The target was a cupin type-2 domain-containing protein from the TACK group.

Target sequence: MKALGELFNIFNKPEYVVRPGIRLRPIYYTDVFMVILFVIEDEVPLHRHLSIQFGLILDGEAIFKIGDREFKVSGNTFYYIPSNVEHSVKVLKKPLYALDFFIPPREDYMKYFKNRSSL

Starting minibinder sequence: MTITERILELARKYKGPKADLLILAVMEMADYFRKNYEEEEAKRLSEEMLDFAEEMLKELANQ

In silico complex, binder last:
Amino acid sequence: MKALGELFNIFNKPEYVVRPGIRLRPIYYTDVFMVILFVIEDEVPLHRHLSIQFGLILDGEAIFKIGDREFKVSGNTFYYIPSNVEHSVKVLKKPLYALDFFIPPREDYMKYFKNRSSL
Amino acid sequence: MTITERILELARKYKGPKADLLILAVMEMADYFRKNYEEEEAKRLSEEMLDFAEEMLKELANQ
Repeated sequence: MKALGELFNIFNKPEYVVRPGIRLRPIYYTDVFMVILFVIEDEVPLHRHLSIQFGLILDGEAIFKIGDREFKVSGNTFYYIPSNVEHSVKVLKKPLYALDFFIPPREDYMKYFKNRSSL
Repeated sequence: MTITERILELARKYKGPKADLLILAVMEMADYFRKNYEEEEAKRLSEEMLDFAEEMLKELANQ
């Protein structure tokens, strides 16, 4: 399968570095949901957030920890992370491309959609 | 056309494992909207999600 950026014009958005090894592309948002394409090289540390999260793994392989359960995921995986459930990601085949939907929108990521202050 | 009819139409038109996963995700999110929002608002949000999803499905089909 080709890299996702080559296959989707809607994914040809500016890419921002959230922290070393974690980049994102702001795809779409409304008052109710936010869509982010994450590009992850190594890991996402254990964390939690109020927004529920649905996600698709579009390319790569990783181990997801969601609550007390662990899943090996690849390009045919759909996942759901309930509100405030701790989760982490360890990438096995990098980069991991994850298309994530947050309900409601993540306030900490809204800056990537607003103010064009990405400069 | 109802939200369910739109979803079914997309499922008939677009095939493949990534299309199937996206359509599943849309079904789950539309269900979430229906359960947590007033009927007219849930319909509007589901239609916005479906408009986005249809754009993705068109791109997948051009591969």

None of these binders was made or tested; all structures and binding effects were computed predictions.

The first candidate was F52I, in the binder's third helix, where F52 lay against target I10, I27, Y28, V35 and F101. In this model, F52I appeared to leave the binder far better at binding, and it became the running best. The isoleucine kept only target I10 and Y28, but binder E48 gained a hydrogen bond to target Y28, and binder L22 reached target F101 as binder M49 left it. The ring may have been too bulky for the helices to settle well.

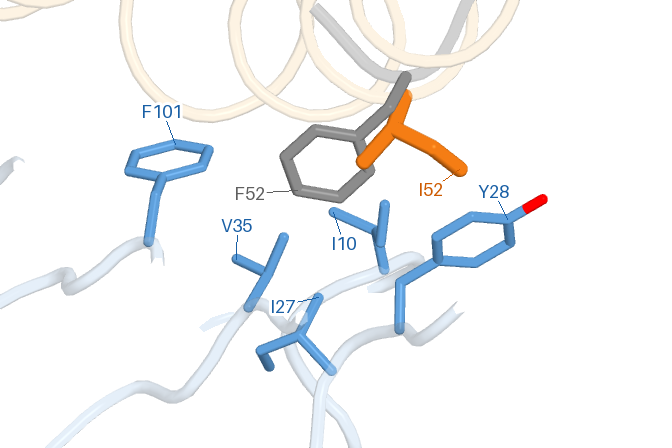
F52I beside target I10, Y28 and F101, with the old side chain gray, the new one orange and target residues blue. The close-ups each come from a single predicted structure, whose polar contacts are dashed; only those that persist from model to model count as bonds in the text.

Next came I23T+M27E+M56L+E59Q. Binder I23 and M27, in the second helix, had no steady target contacts; in the third, M56 touched target I10, F11, L99 and F101, and E59 hydrogen-bonded to target N9. Honestly, the mutant looked like a large step backward in predicted binding, and it was dropped. Q59 bonded to the target backbone, but L56 retained only target F101. Lost hydrophobic packing at 56 was a plausible cause, though not an isolated one.

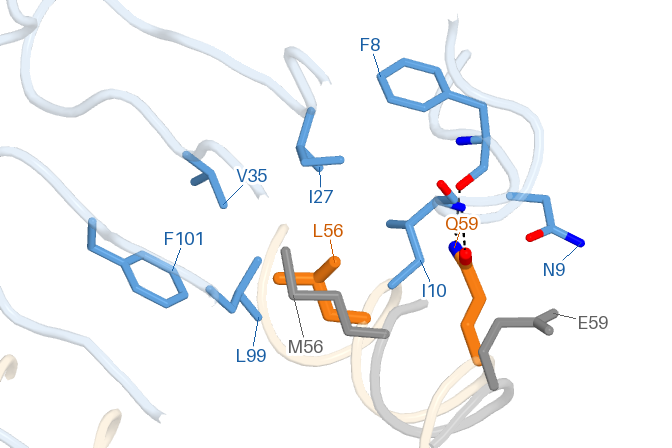
M56L and E59Q with target F8, N9, I10, L99 and F101.

In L21A+E28G+M29I+E59N, the old L21 met target L56, N76 and T77, E28 and M29 shared target F54, and E59 bonded to target N9. Predicted affinity stood far below that of the running best. A21 kept only target N76, G28 lost its contacts, I29 kept methionine's partners, and N59 moved to target F8 and I10. Glycine may have loosened the second helix, since binder L24 also let go of target F78.

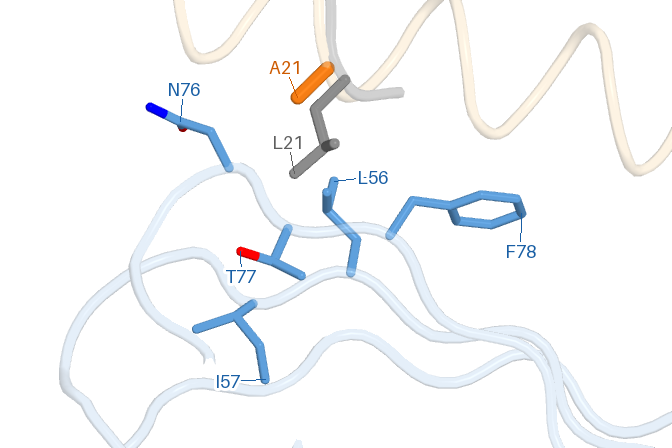
L21A with target L56, N76, T77 and F78.

K18Q+L22F+A25M+M56I mostly altered the second helix. K18 touched target L58, L22 and M56 shared target F101, and A25 only grazed target L56. The variant was expected to bind more tightly than the running best, and all four mutations were carried forward. M25 spread across target F54, G55, L56, F78 and F101, while F22 met target L56 and F101. Q18 hydrogen-bonded to the backbone of target L58, and I56 held target F11, L99 and F101. Methionine probably filled hydrophobic space that alanine had left empty, although the credit belonged to the set.

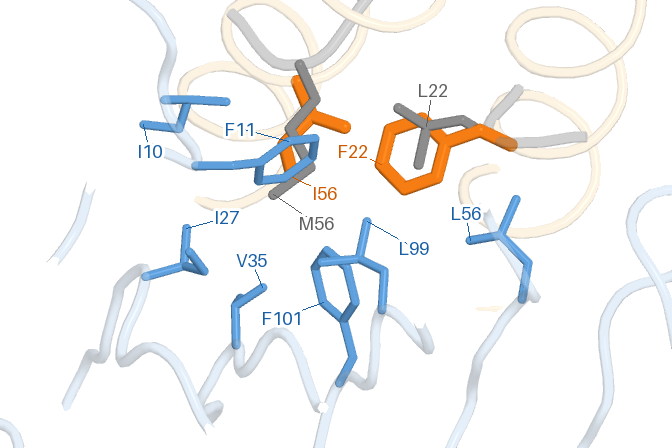
M56I and L22F with target F11, L56, L99 and F101.

L21Y+L24F+E41N+E48Q replaced two leucines resting on target F78, a glutamate with no steady contact, and E48, which bonded to target Y28 near the like-charged target D31. The mutations appeared to impair modelled binding severely and were discarded. The binder shifted: Y21 only brushed target F33, Q48 brushed target N76 and F78, and F24 and N41 had no steady partners. The larger rings may not have fitted where the leucines sat.

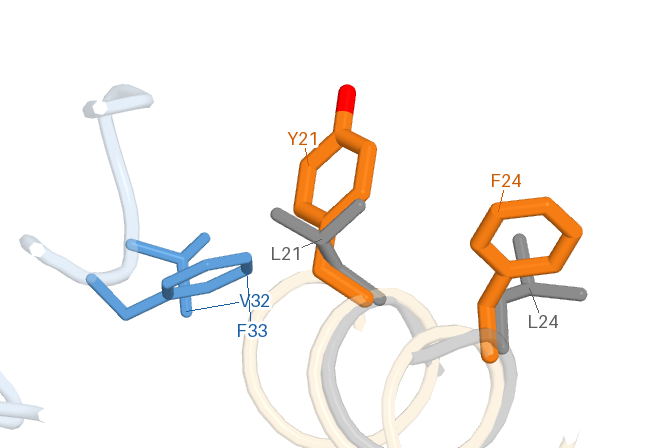
L21Y and L24F near target V32 and F33, with the old binder laid onto the new pose.

M49L changed a third-helix residue touching target F33. In this model, it left the binder about as good at binding as before, so M49 stayed. Leucine kept target F33 and added target F101, and binder I56 reached target I10. The site seemed to accept either aliphatic side chain, with no evident gain from the added contacts.

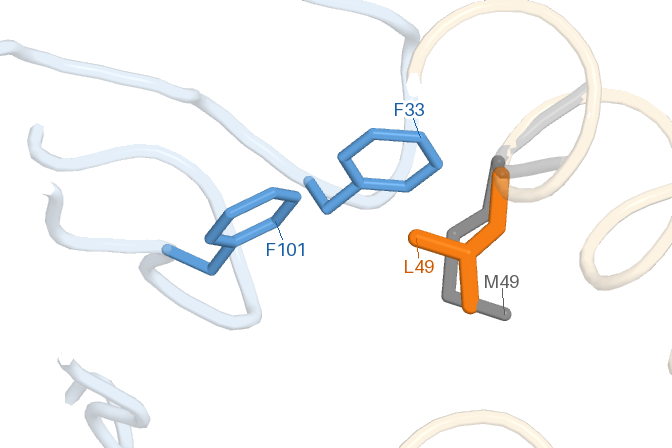
M49L with target F33 and F101.

E59F replaced a glutamate lying against target N9 and I10. Honestly, the prediction looked like a wash, and the mutation was not kept. The ring met target N9 and F11, which suggested that this spot neither depended on the charge nor rewarded hydrophobic bulk.

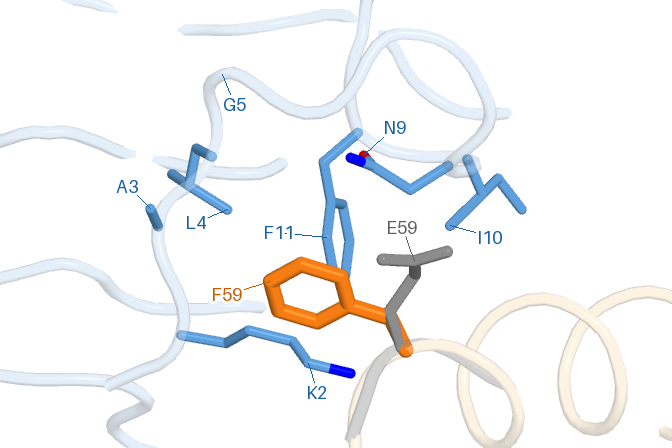
E59F with target N9, I10 and F11.

M25E+E48I+M49I+I52V changed M25, seated among target F54, L56, F78 and F101, and three third-helix residues facing target Y28 or F33. Computed affinity fell far below that of the running best. The binder could not be placed reliably, so no new contacts could be read. Burying a charge at 25 was a likely cost, since nonpolar side chains cannot replace the water around a carboxylate.

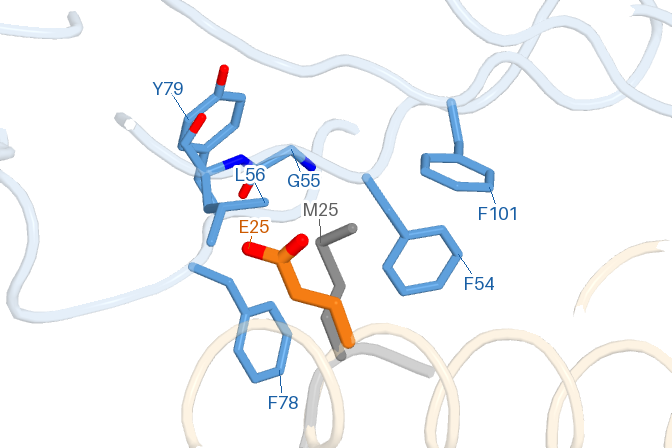
M25E, laid onto the earlier design's pose, with target F54, L56, F78 and F101.

In M29L+E48Q+I52V+E55D, the old M29 touched target F54 and F101, E48 bonded to target Y28, and binder I52 and E55 both met target I10. The variant was predicted to bind much less tightly than the running best. L29 kept the same partners, Q48 made only glancing contact, and D55 took over the bond to target Y28. Neither V52 nor D55 reached target I10, so the shorter side chains may have left that residue poorly covered.

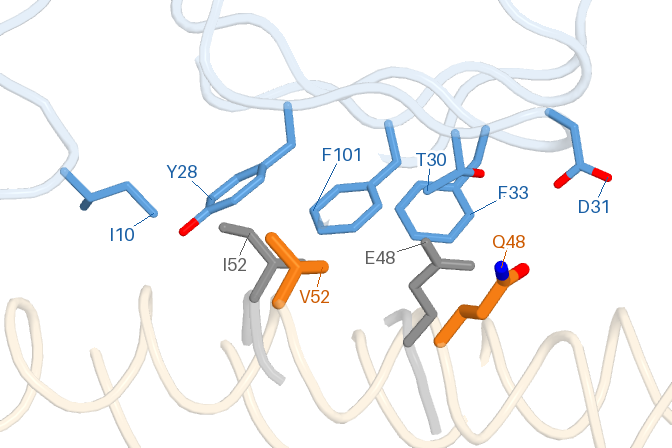
I52V and E48Q with target I10, Y28, T30 and F33.

L24D+L45F+E48M+E59P altered residues that touched target F78, V32, Y28 and N9, respectively. The set appeared to impair predicted binding greatly and was dropped. No dependable binding arrangement emerged. Proline could have disrupted the third helix, and aspartate was probably a poor partner for the ring of target F78.

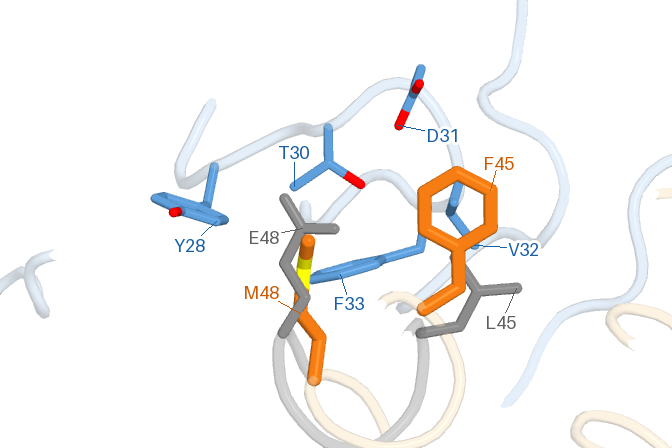
E48M and L45F with target Y28, D31 and V32.

Y32V+E55P+L60H+Q63M followed. Binder Y32, in the second helix, covered target I52, F54 and I103; E55 met target I10, L60 grazed target F11 and L58, and the terminal Q63 had no steady partner. In this model, the mutations left the binder far worse at binding, and none was kept. Its placement was uncertain, perhaps because proline broke the helix or valine could not cover the patch beneath tyrosine.

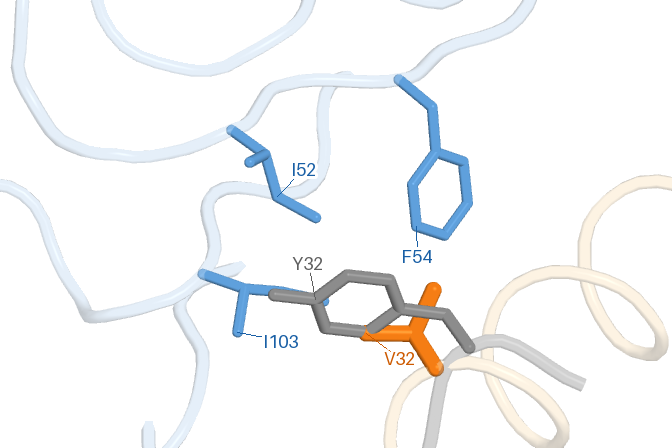
Y32V with target I52, F54 and I103.

In L21A+L45F+E55L+E59S, the old L21 touched target L56 and N76 through F78, L45 touched target V32, and both glutamates met target I10. Honestly, the mutant looked like an improvement in predicted binding, and it became the running best. A21 kept only target N76, F45 stayed on target V32, L55 met target F8, and S59 hydrogen-bonded to the backbone of target I10. Binder F22 also reached target L99, and Q63 reached target F11. A nonpolar partner for target F8 and the backbone bond may have helped. L21A and L45F had each appeared in a losing set, a reminder that a group's result could not be assigned to each member.

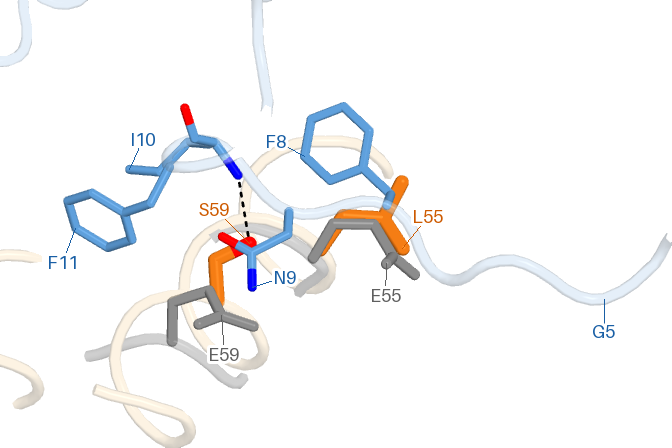
E59S and E55L with target F8, N9 and I10.

E28L+Y32L+L55M+Q63M changed residues touching target F78, I103, F8 and F11, respectively. Modelled affinity stood below that of the running best. The new side chains mostly kept their partners, but L32 held target I52 and F54 without reaching target I103. That patch may have favored the span of an aromatic ring.

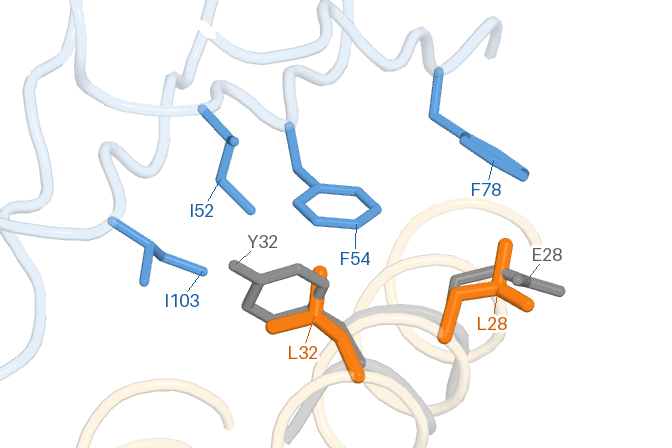
Y32L and E28L with target I52, F54, F78 and I103.

In Y32L+F33L+M49F+L60K, binder Y32 and F33 had shared target I103, M49 had touched target F33, and L60 had met target F11 and L58. The variant was expected to bind far less tightly than the running best. It gave no trustworthy pose to inspect. Removing both rings, crowding position 49 or putting a charge beside nonpolar residues could each have contributed.

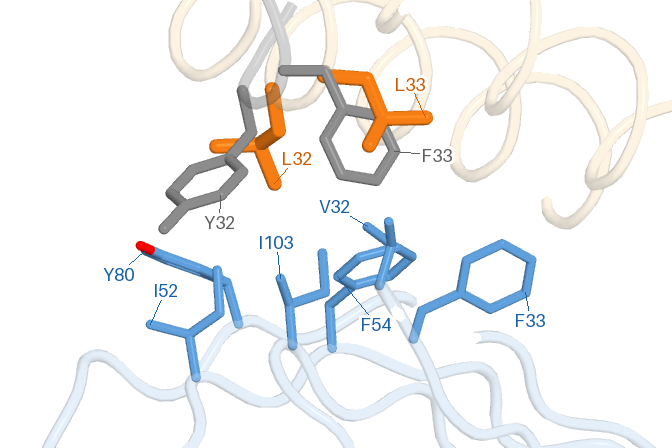
Y32L and F33L with target V32, I52, F54 and I103.

M29Y alone replaced the second-helix methionine lying on target F54 and F101. It appeared to impair computed binding sharply, so M29 stayed. Tyrosine kept target F54, lost target F101 and met target F33 and I103. A rigid ring with a polar tip probably fitted this hydrophobic site less well than a flexible chain.

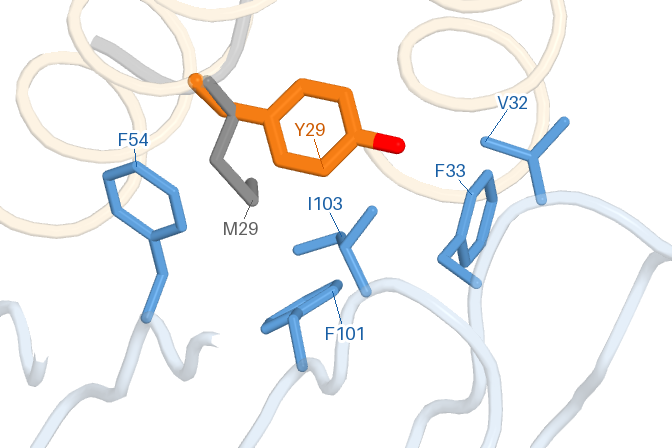
M29Y with target F33, F54, F101 and I103.

M29F+F45H+L55E+S59N changed that same methionine, along with the binder's partners for target V32, F8 and I10. In this model, the set left the binder worse at binding, and it was dropped. F29 held target F54 and F101 and added target I103. H45 stayed on target V32, E55 met target L4 and F8, and N59 bonded to the target backbone. Binder I56 lost target F101, so the ring may have disturbed nearby packing; greater polarity at 45 and 55 was another possible cost.

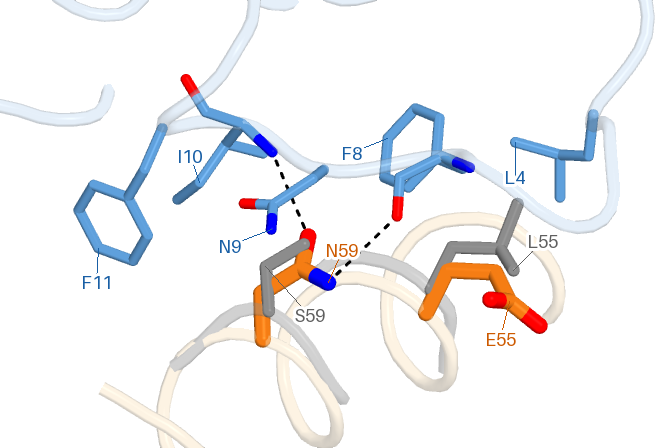
S59N and L55E with target L4, F8, N9 and I10.

M25Y+E28A+M29S+S59E replaced both methionines on target F54 and F101, the glutamate on target F78, and the serine bonded to target I10. Honestly, the mutant looked like a large step backward in the prediction, and it was not kept. The model found no convincing placement. Tyrosine may have overfilled position 25 while serine left a gap at 29.

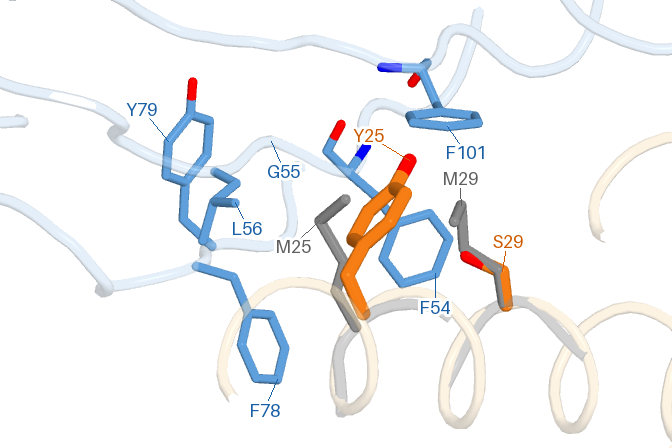
M25Y and M29S, laid onto the earlier design's pose, with target F54, F78 and F101.

The best design overall carried K18Q+L21A+L22F+A25M+L45F+F52I+E55L+M56I+E59S. It was predicted to bind far better than the starting binder, with a confidently modelled interface.

Final sequence: MTITERILELARKYKGPQADAFILMVMEMADYFRKNYEEEEAKRFSEEMLDIAELILKSLANQ

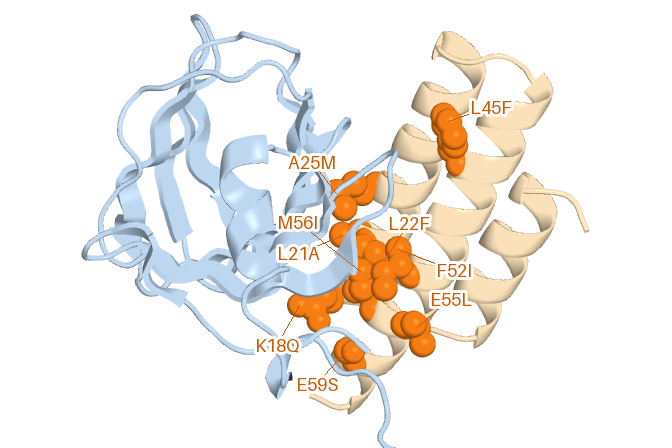
The final complex, with the target pale blue, the binder pale orange and side chains that differ from the start as orange spheres.

The predictions favored a closely fitted hydrophobic face across two helices. On the binder's second helix, F22 and flexible methionines at 25 and 29 covered the patch around target F54, L56, F78 and F101. L24 and E28 flanked target F78, and aromatic residues at binder 32 and 33 covered target I103. On the third helix, isoleucine in place of phenylalanine at 52 gave the only gain traced to a single mutation. Methionine or leucine suited 49, and the best design placed nonpolar F45, L55, I56 and L60 against target V32, F8, L99 and F11, respectively. Its polar contacts lay at the edges, where Q18 and S59 bonded to the target backbone and R44 formed a salt bridge with target D31.

The predictions most clearly disfavored tyrosine at binder 29 and phenylalanine at 52. Less certainly, because those mutations came in groups, they argued against charges at 24, 25 or 60, smaller side chains at 32, and proline or glycine within the contacting helices.